# Designing an antibody against GDP-mannose pyrophosphatase

The target is a GDP-mannose pyrophosphatase, or possibly one domain of it, from an Omnitrophica bacterium.

Target sequence: MKKRRVLKNIIKRRRIFNGRLIKLYSQRHRFPGGYIGDLEVVIHPGAVLIVPFLKRDKIILIRQYRPVINSYIWELPAGTLDKNESPAACAKRELIEETGYSADNYKRIGFIYPAPGYTTEKIFIFEARKLKKVEADKEEDEVIRPRVFYKKEIENLLKSGRIVDAKTICALRLARVI

Starting antibody Fv: VH: EVQLVQSGAEVKKPGASVKVSCKASGYTFTKYFIYWVRQAPGQGLEWIGEIYPPKGVGNFNEKFKSRATLTVDTSTSTAYLELSSLRSEDTAVYYCARMKDDYYWGQGTLVTVSS VL: DIQMTQSPSSLSASVGDRVTITCKASQNVDIYVAWFQQKPGKAPKGLIRSGSELLSGVPSRFSGSGSGTDFTLTISSLQPEDFATYYCQQLSDSPLTFGQGTKVEIK

The site centres on a polar loop, Leu81 to Ser86, and the following helix, Pro87 to Glu97, flanked by residues including Arg108, Phe124 and Val134. Numbering runs sequentially along each chain, with no antibody scheme. Antibody residues are marked heavy or light; all others are the target's.

Every structure and shift in binding here comes from computation, not experiment. Each round alters the parent, the best design so far.

## Round 1

Does heavy M99F make the antibody less effective at binding? No, it is predicted to be more effective. Neither methionine nor phenylalanine at this CDR-H3 position touches the target steadily, so contacts do not explain the gain. The change is carried forward.

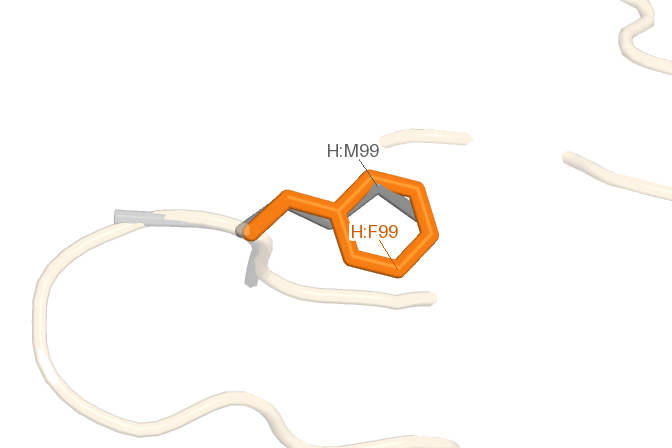
Heavy M99F has no target residue near enough to draw; close-ups show old side chains in gray, new ones in orange and target residues in blue. The close-ups each come from a single predicted structure, whose polar contacts are dashed; some don't hold up in repeat predictions, and the text doesn't count them.

## Round 2

If heavy Y52F/D101W were made, would the antibody lose grip? Yes, its predicted grip would loosen greatly. In the parent, heavy Tyr52 in CDR-H2 lies against Arg93 and Ile96 and hydrogen-bonds to Glu97, while heavy Asp101 in CDR-H3 bonds to Asn84. The variant cannot be placed reliably, leaving the lost hydroxyl and the bulky tryptophan both suspect.

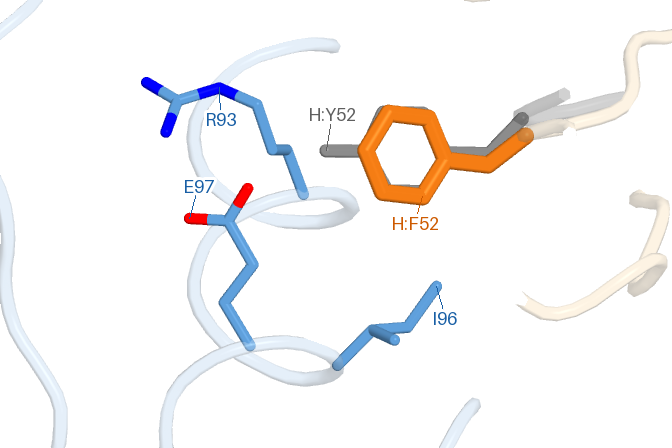
Heavy Y52F is shown with Arg93, Ile96 and Glu97.

## Round 3

Suppose light D30Y/Y32R were present in CDR-L1. Would this be a poorer binder? Yes, a far poorer one is predicted. Light Asp30 forms a salt bridge with Lys122, and light Tyr32 covers Ser86, Pro87 and Phe124. The variant's position is uncertain, but removing an acid and adding a base near a lysine plausibly hurts.

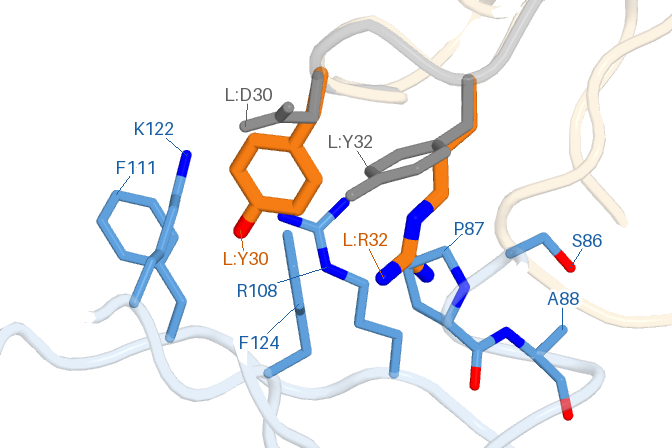
Light D30Y/Y32R is overlaid on the parent's pose, near Pro87, Arg108, Lys122 and Phe124.

## Round 4

Is heavy Y52S positive, negative or null for affinity? Negative, by prediction. Serine keeps none of tyrosine's steady contacts with Arg93, Ile96 and Glu97. It has a hydroxyl, but apparently lacks the reach and surface of the ring.

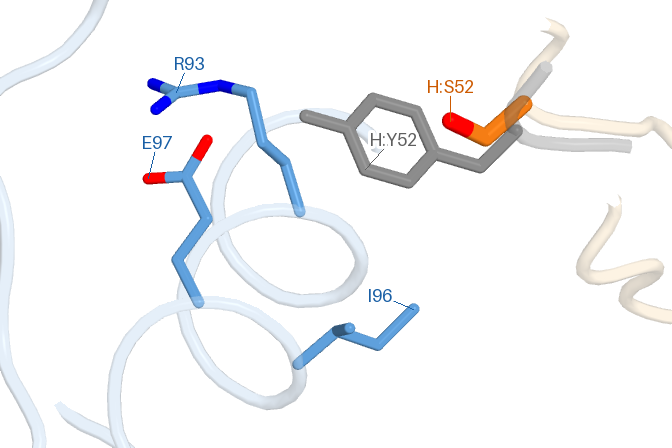
Heavy Y52S is shown with Arg93, Ile96 and Glu97.

## Round 5

Does heavy V57L with light Y32F make binding less effective? Yes, much less in the model. Heavy Leu57, in CDR-H2, keeps valine's contact with Val134 but trades Ile96 for Ser102. Light Phe32 holds Pro87 and Phe124 but leaves Ser86. Hydrogen bonds to Asn84 and Ala88 also vanish, suggesting a wider shift, despite a new salt bridge to Glu85.

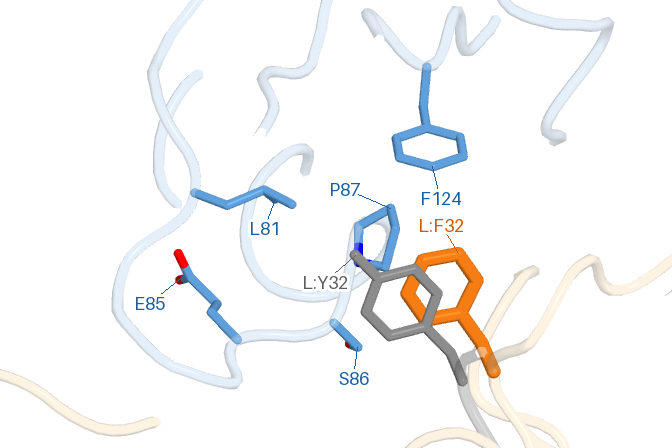
Light Y32F is shown with Ser86, Pro87 and Phe124.

## Round 6

If heavy D101N and light R49L were made, would the grip weaken? No, it is expected to tighten. Heavy Asn101 bonds through its backbone to both Lys83 and Asn84. Light Leu49, a framework residue, touches Asn84 as arginine does. Elsewhere, heavy Lys100 gains a salt bridge with Glu85, and heavy Asn59 bonds to the Ala103 backbone. Shedding charges may help the antibody settle against the loop. Both changes join the parent.

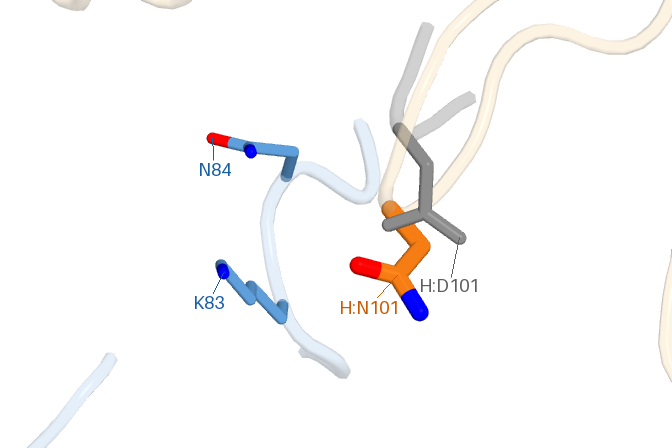
Heavy D101N is shown with Lys83 and Asn84.

## Round 7

Suppose heavy Y103F and light Y32W were present. Would the binder be poorer? Yes, the prediction is poorer. Heavy Tyr103, in CDR-H3, only grazes Asn84, and phenylalanine makes no steady contact. Light Trp32 gains Glu85 and Ser86 but gives up Phe124. The larger ring may fit badly, though neither change is isolated.

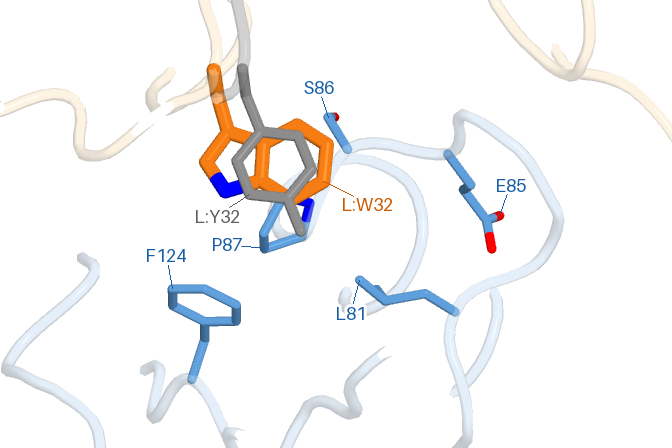
Light Y32W is shown with Glu85, Ser86, Pro87 and Phe124.

## Round 8

How does heavy N101D with light Y32F rate for predicted affinity? Null, most likely. Heavy Asp101 keeps the backbone bonds to Lys83 and Asn84, and light Phe32 matches tyrosine against Leu81, Pro87 and Phe124. The parent stands. By inference, light Leu49 may drive the gain in round 6, and heavy Leu57 the loss in round 5.

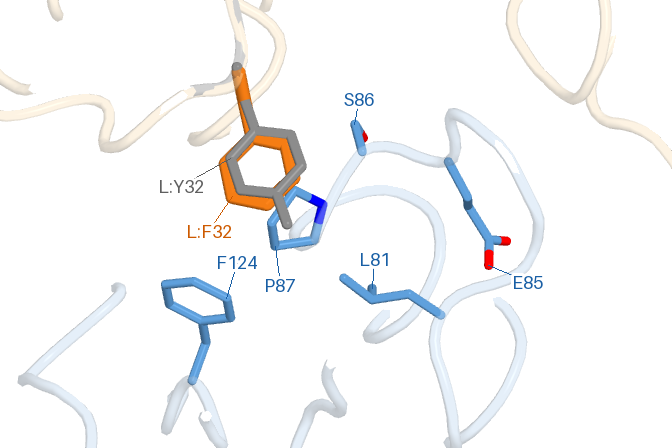
Light Y32F is shown with Leu81, Pro87 and Phe124.

## Round 9

Does heavy K100R/N101H render binding less effective? Yes, according to the model. Heavy Arg100 keeps lysine's salt bridges with Asp82 and Glu85, and likewise sits near the positive Arg93. Heavy His101 retains the backbone bonds and adds a hydrogen bond to Asp82. These contacts do not account for the decline.

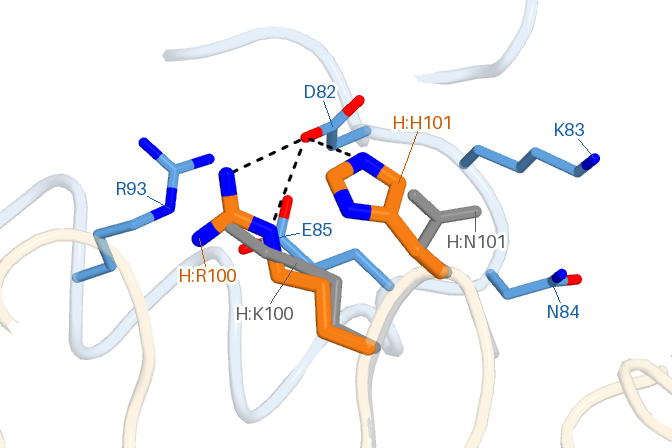
Heavy K100R/N101H is shown with Asp82, Lys83, Asn84, Glu85 and Arg93.

## Round 10

If heavy N101Y were made, would the grip loosen? No, the computed grip stays about the same. The ring adds contact with Asp82 and Lys83, and the backbone bonds persist. This position seems to work mainly through its backbone. The parent keeps asparagine.

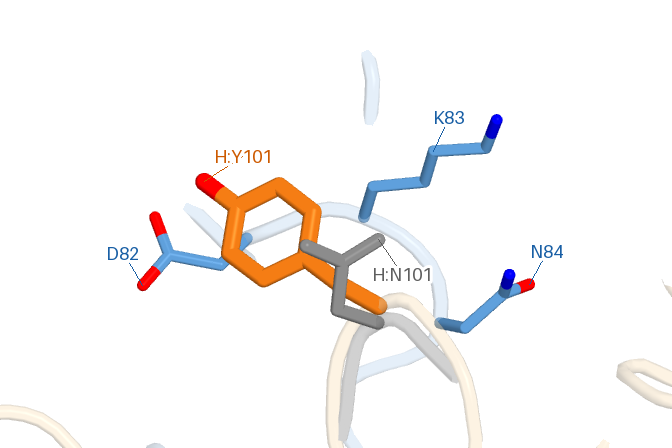
Heavy N101Y is shown with Asp82, Lys83 and Asn84.

## Round 11

Suppose heavy N101E and light S94D were present. Would the binder be poorer? No, it is predicted to be about as good. Heavy Glu101 keeps the backbone bonds and touches Lys83. In CDR-L3, light Asp94 turns serine's hydrogen bond with Lys92 into a salt bridge. Heavy Lys100 loses its bridge to Glu85, perhaps offsetting that. Neither change is kept.

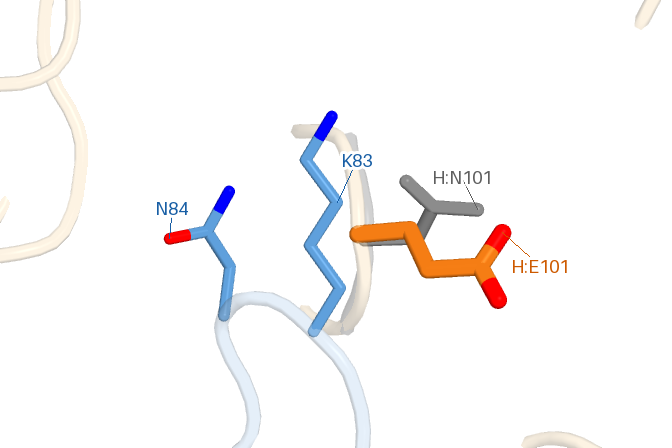
Heavy N101E is shown with Lys83 and Asn84.

## Round 12

Is light Y32F/S92M positive, negative or null for affinity? Positive, in the prediction. Light Phe32 preserves tyrosine's contacts. In CDR-L3, light Ser92 hydrogen-bonds to Arg108, whereas methionine nestles against Pro87, Arg108 and Phe124, with a backbone bond to Ala88. Covering this largely nonpolar patch is the likely benefit, although methionine is not tried alone. Both changes are carried forward.

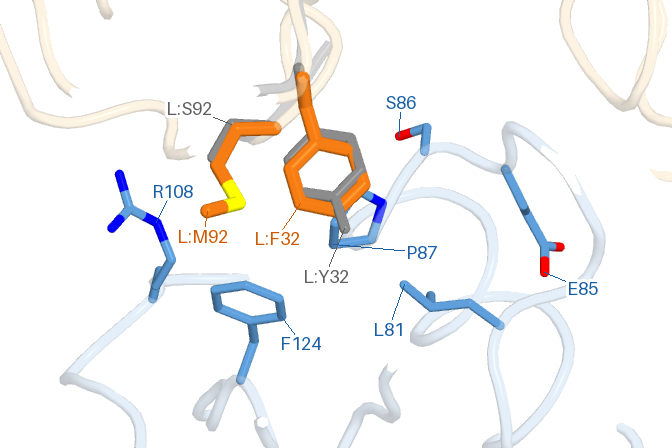
Light Y32F/S92M is shown with Leu81, Pro87, Arg108 and Phe124.

## Round 13

Does heavy F33L with light S94K make binding less effective? Yes, far less by prediction. Heavy Phe33, in CDR-H1, rests on Ala89 and Arg93, and light Ser94 bonds to Lys92. No dependable pose emerges for the variant. Leucine may cover the helix poorly, and the new lysine may repel Lys92.

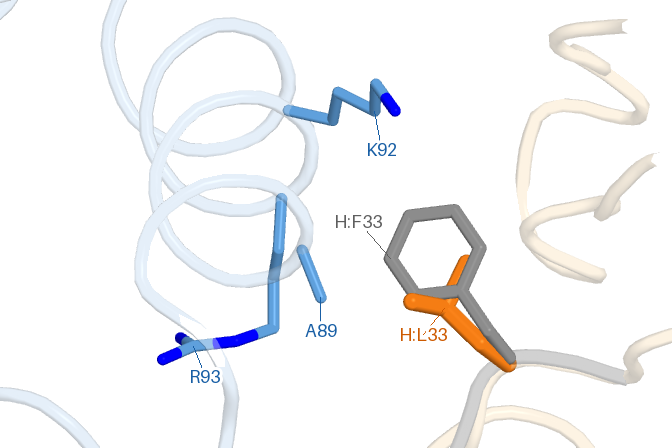
Heavy F33L is shown with Ala89, Lys92 and Arg93.

## Round 14

If heavy N59G/F99Y were made, would the antibody lose grip? Yes, its modelled grip would loosen sharply. Glycine forfeits heavy Asn59's contact with Lys92 and bond to Ala103, and may make CDR-H2 floppier. Heavy Phe99 just brushes Asn84, while tyrosine makes no steady contact. Other contacts with Asn84, Glu85 and Ile96 go too; either change could be responsible.

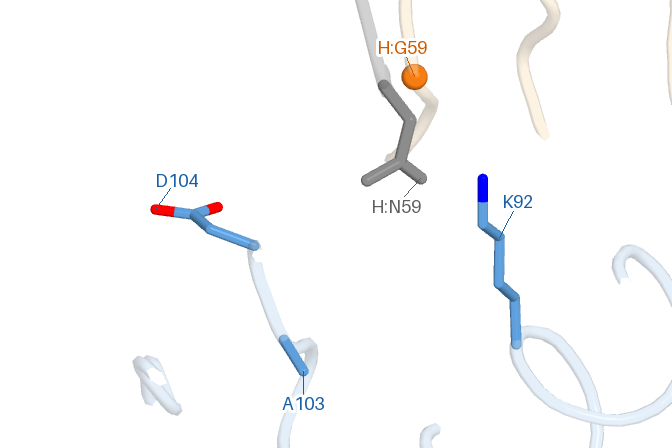
Heavy N59G is shown with Lys92, Ala103 and Asp104.

## Round 15

Suppose heavy Y35P were present. Would the binder be poorer? Yes, it is expected to be much poorer. Heavy Tyr35, in CDR-H1, only skims Ala89, and proline has no steady contact. Yet neighbouring residues lose contacts with Glu85, Ile96 and Ala103. Proline, which lacks a backbone NH, probably disturbs the structure supporting them.

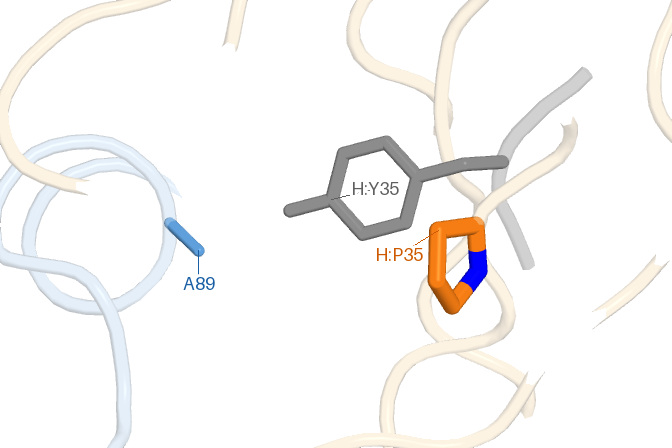
Heavy Y35P is shown with Ala89.

## Round 16

How does heavy E50Y/N101Y rate for predicted affinity? Strongly negative. Heavy Glu50, in CDR-H2, forms a salt bridge with Lys92, whereas tyrosine hardly meets the helix. Heavy Tyr101 touches Asp82 and Lys83 but loses the bond to Asn84. Since it is neutral alone in round 10, replacing the glutamate is the likelier cause.

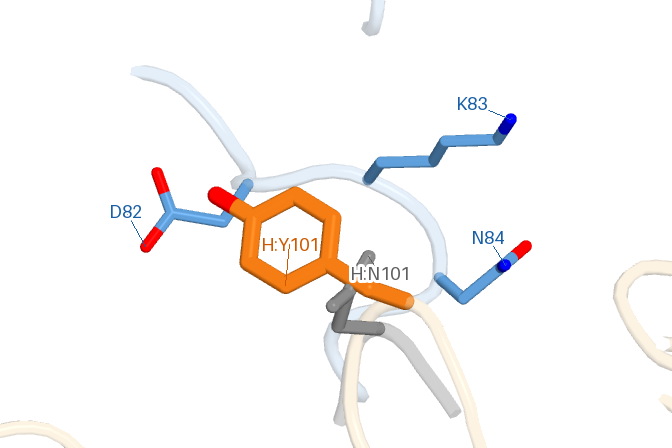
Heavy N101Y is shown with Asp82, Lys83 and Asn84.

## Round 17

Does heavy Y103K render binding less effective? Yes, the predicted loss is large. Lysine gives up only a faint contact with Asn84, but bonds from other residues to Asn84, Glu85 and Ala103 disappear. The tyrosine may brace the surrounding loops.

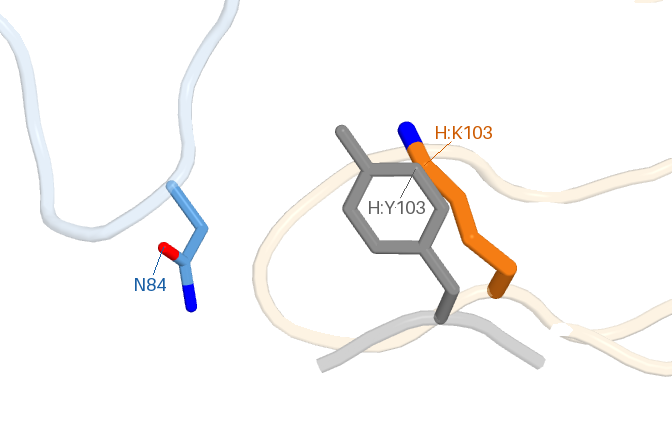
Heavy Y103K is shown with Asn84.

## The resulting design

The best design comes from round 12 and carries heavy M99F/D101N and light Y32F/R49L/S92M. It is predicted to bind far better than the start, with a confidently modelled interface.

Final sequence: VH: EVQLVQSGAEVKKPGASVKVSCKASGYTFTKYFIYWVRQAPGQGLEWIGEIYPPKGVGNFNEKFKSRATLTVDTSTSTAYLELSSLRSEDTAVYYCARFKNDYYWGQGTLVTVSS VL: DIQMTQSPSSLSASVGDRVTITCKASQNVDIFVAWFQQKPGKAPKGLILSGSELLSGVPSRFSGSGSGTDFTLTISSLQPEDFATYYCQQLMDSPLTFGQGTKVEIK

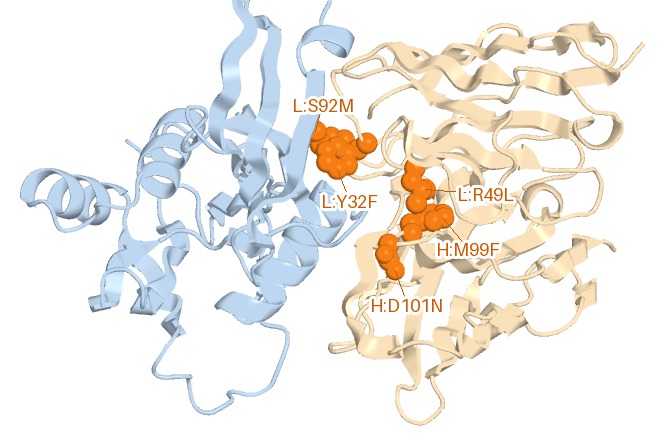
The final complex shows the target in pale blue, the antibody in pale orange and side chains differing from the start as orange spheres.

## What this target wants

The predictions favor nonpolar cover for Pro87 and Phe124, from light Phe32 and Met92. Along the helix, they favor aromatic rings at heavy 33 and 52, with compact heavy Val57 beside Ile96 and Val134.

The favored design also pairs charges: heavy Glu50 with Lys92, heavy Lys100 with Asp82 and Glu85, and light Asp30 with Lys122. Heavy Asn59 bonds to Ala103. Beside Asn84, light Leu49 appears suitable, while heavy 101 relies on its backbone and accepts asparagine, aspartate, glutamate or tyrosine. Heavy Phe99, Tyr35 and Tyr103 matter despite little direct contact.

The clearest changes to avoid are serine at heavy 52, proline at heavy 35 and lysine at heavy 103. Paired changes also caution, less firmly, against losing salt bridges, adding positive charge at light 32 or 94, and enlarging heavy 57 or light 32.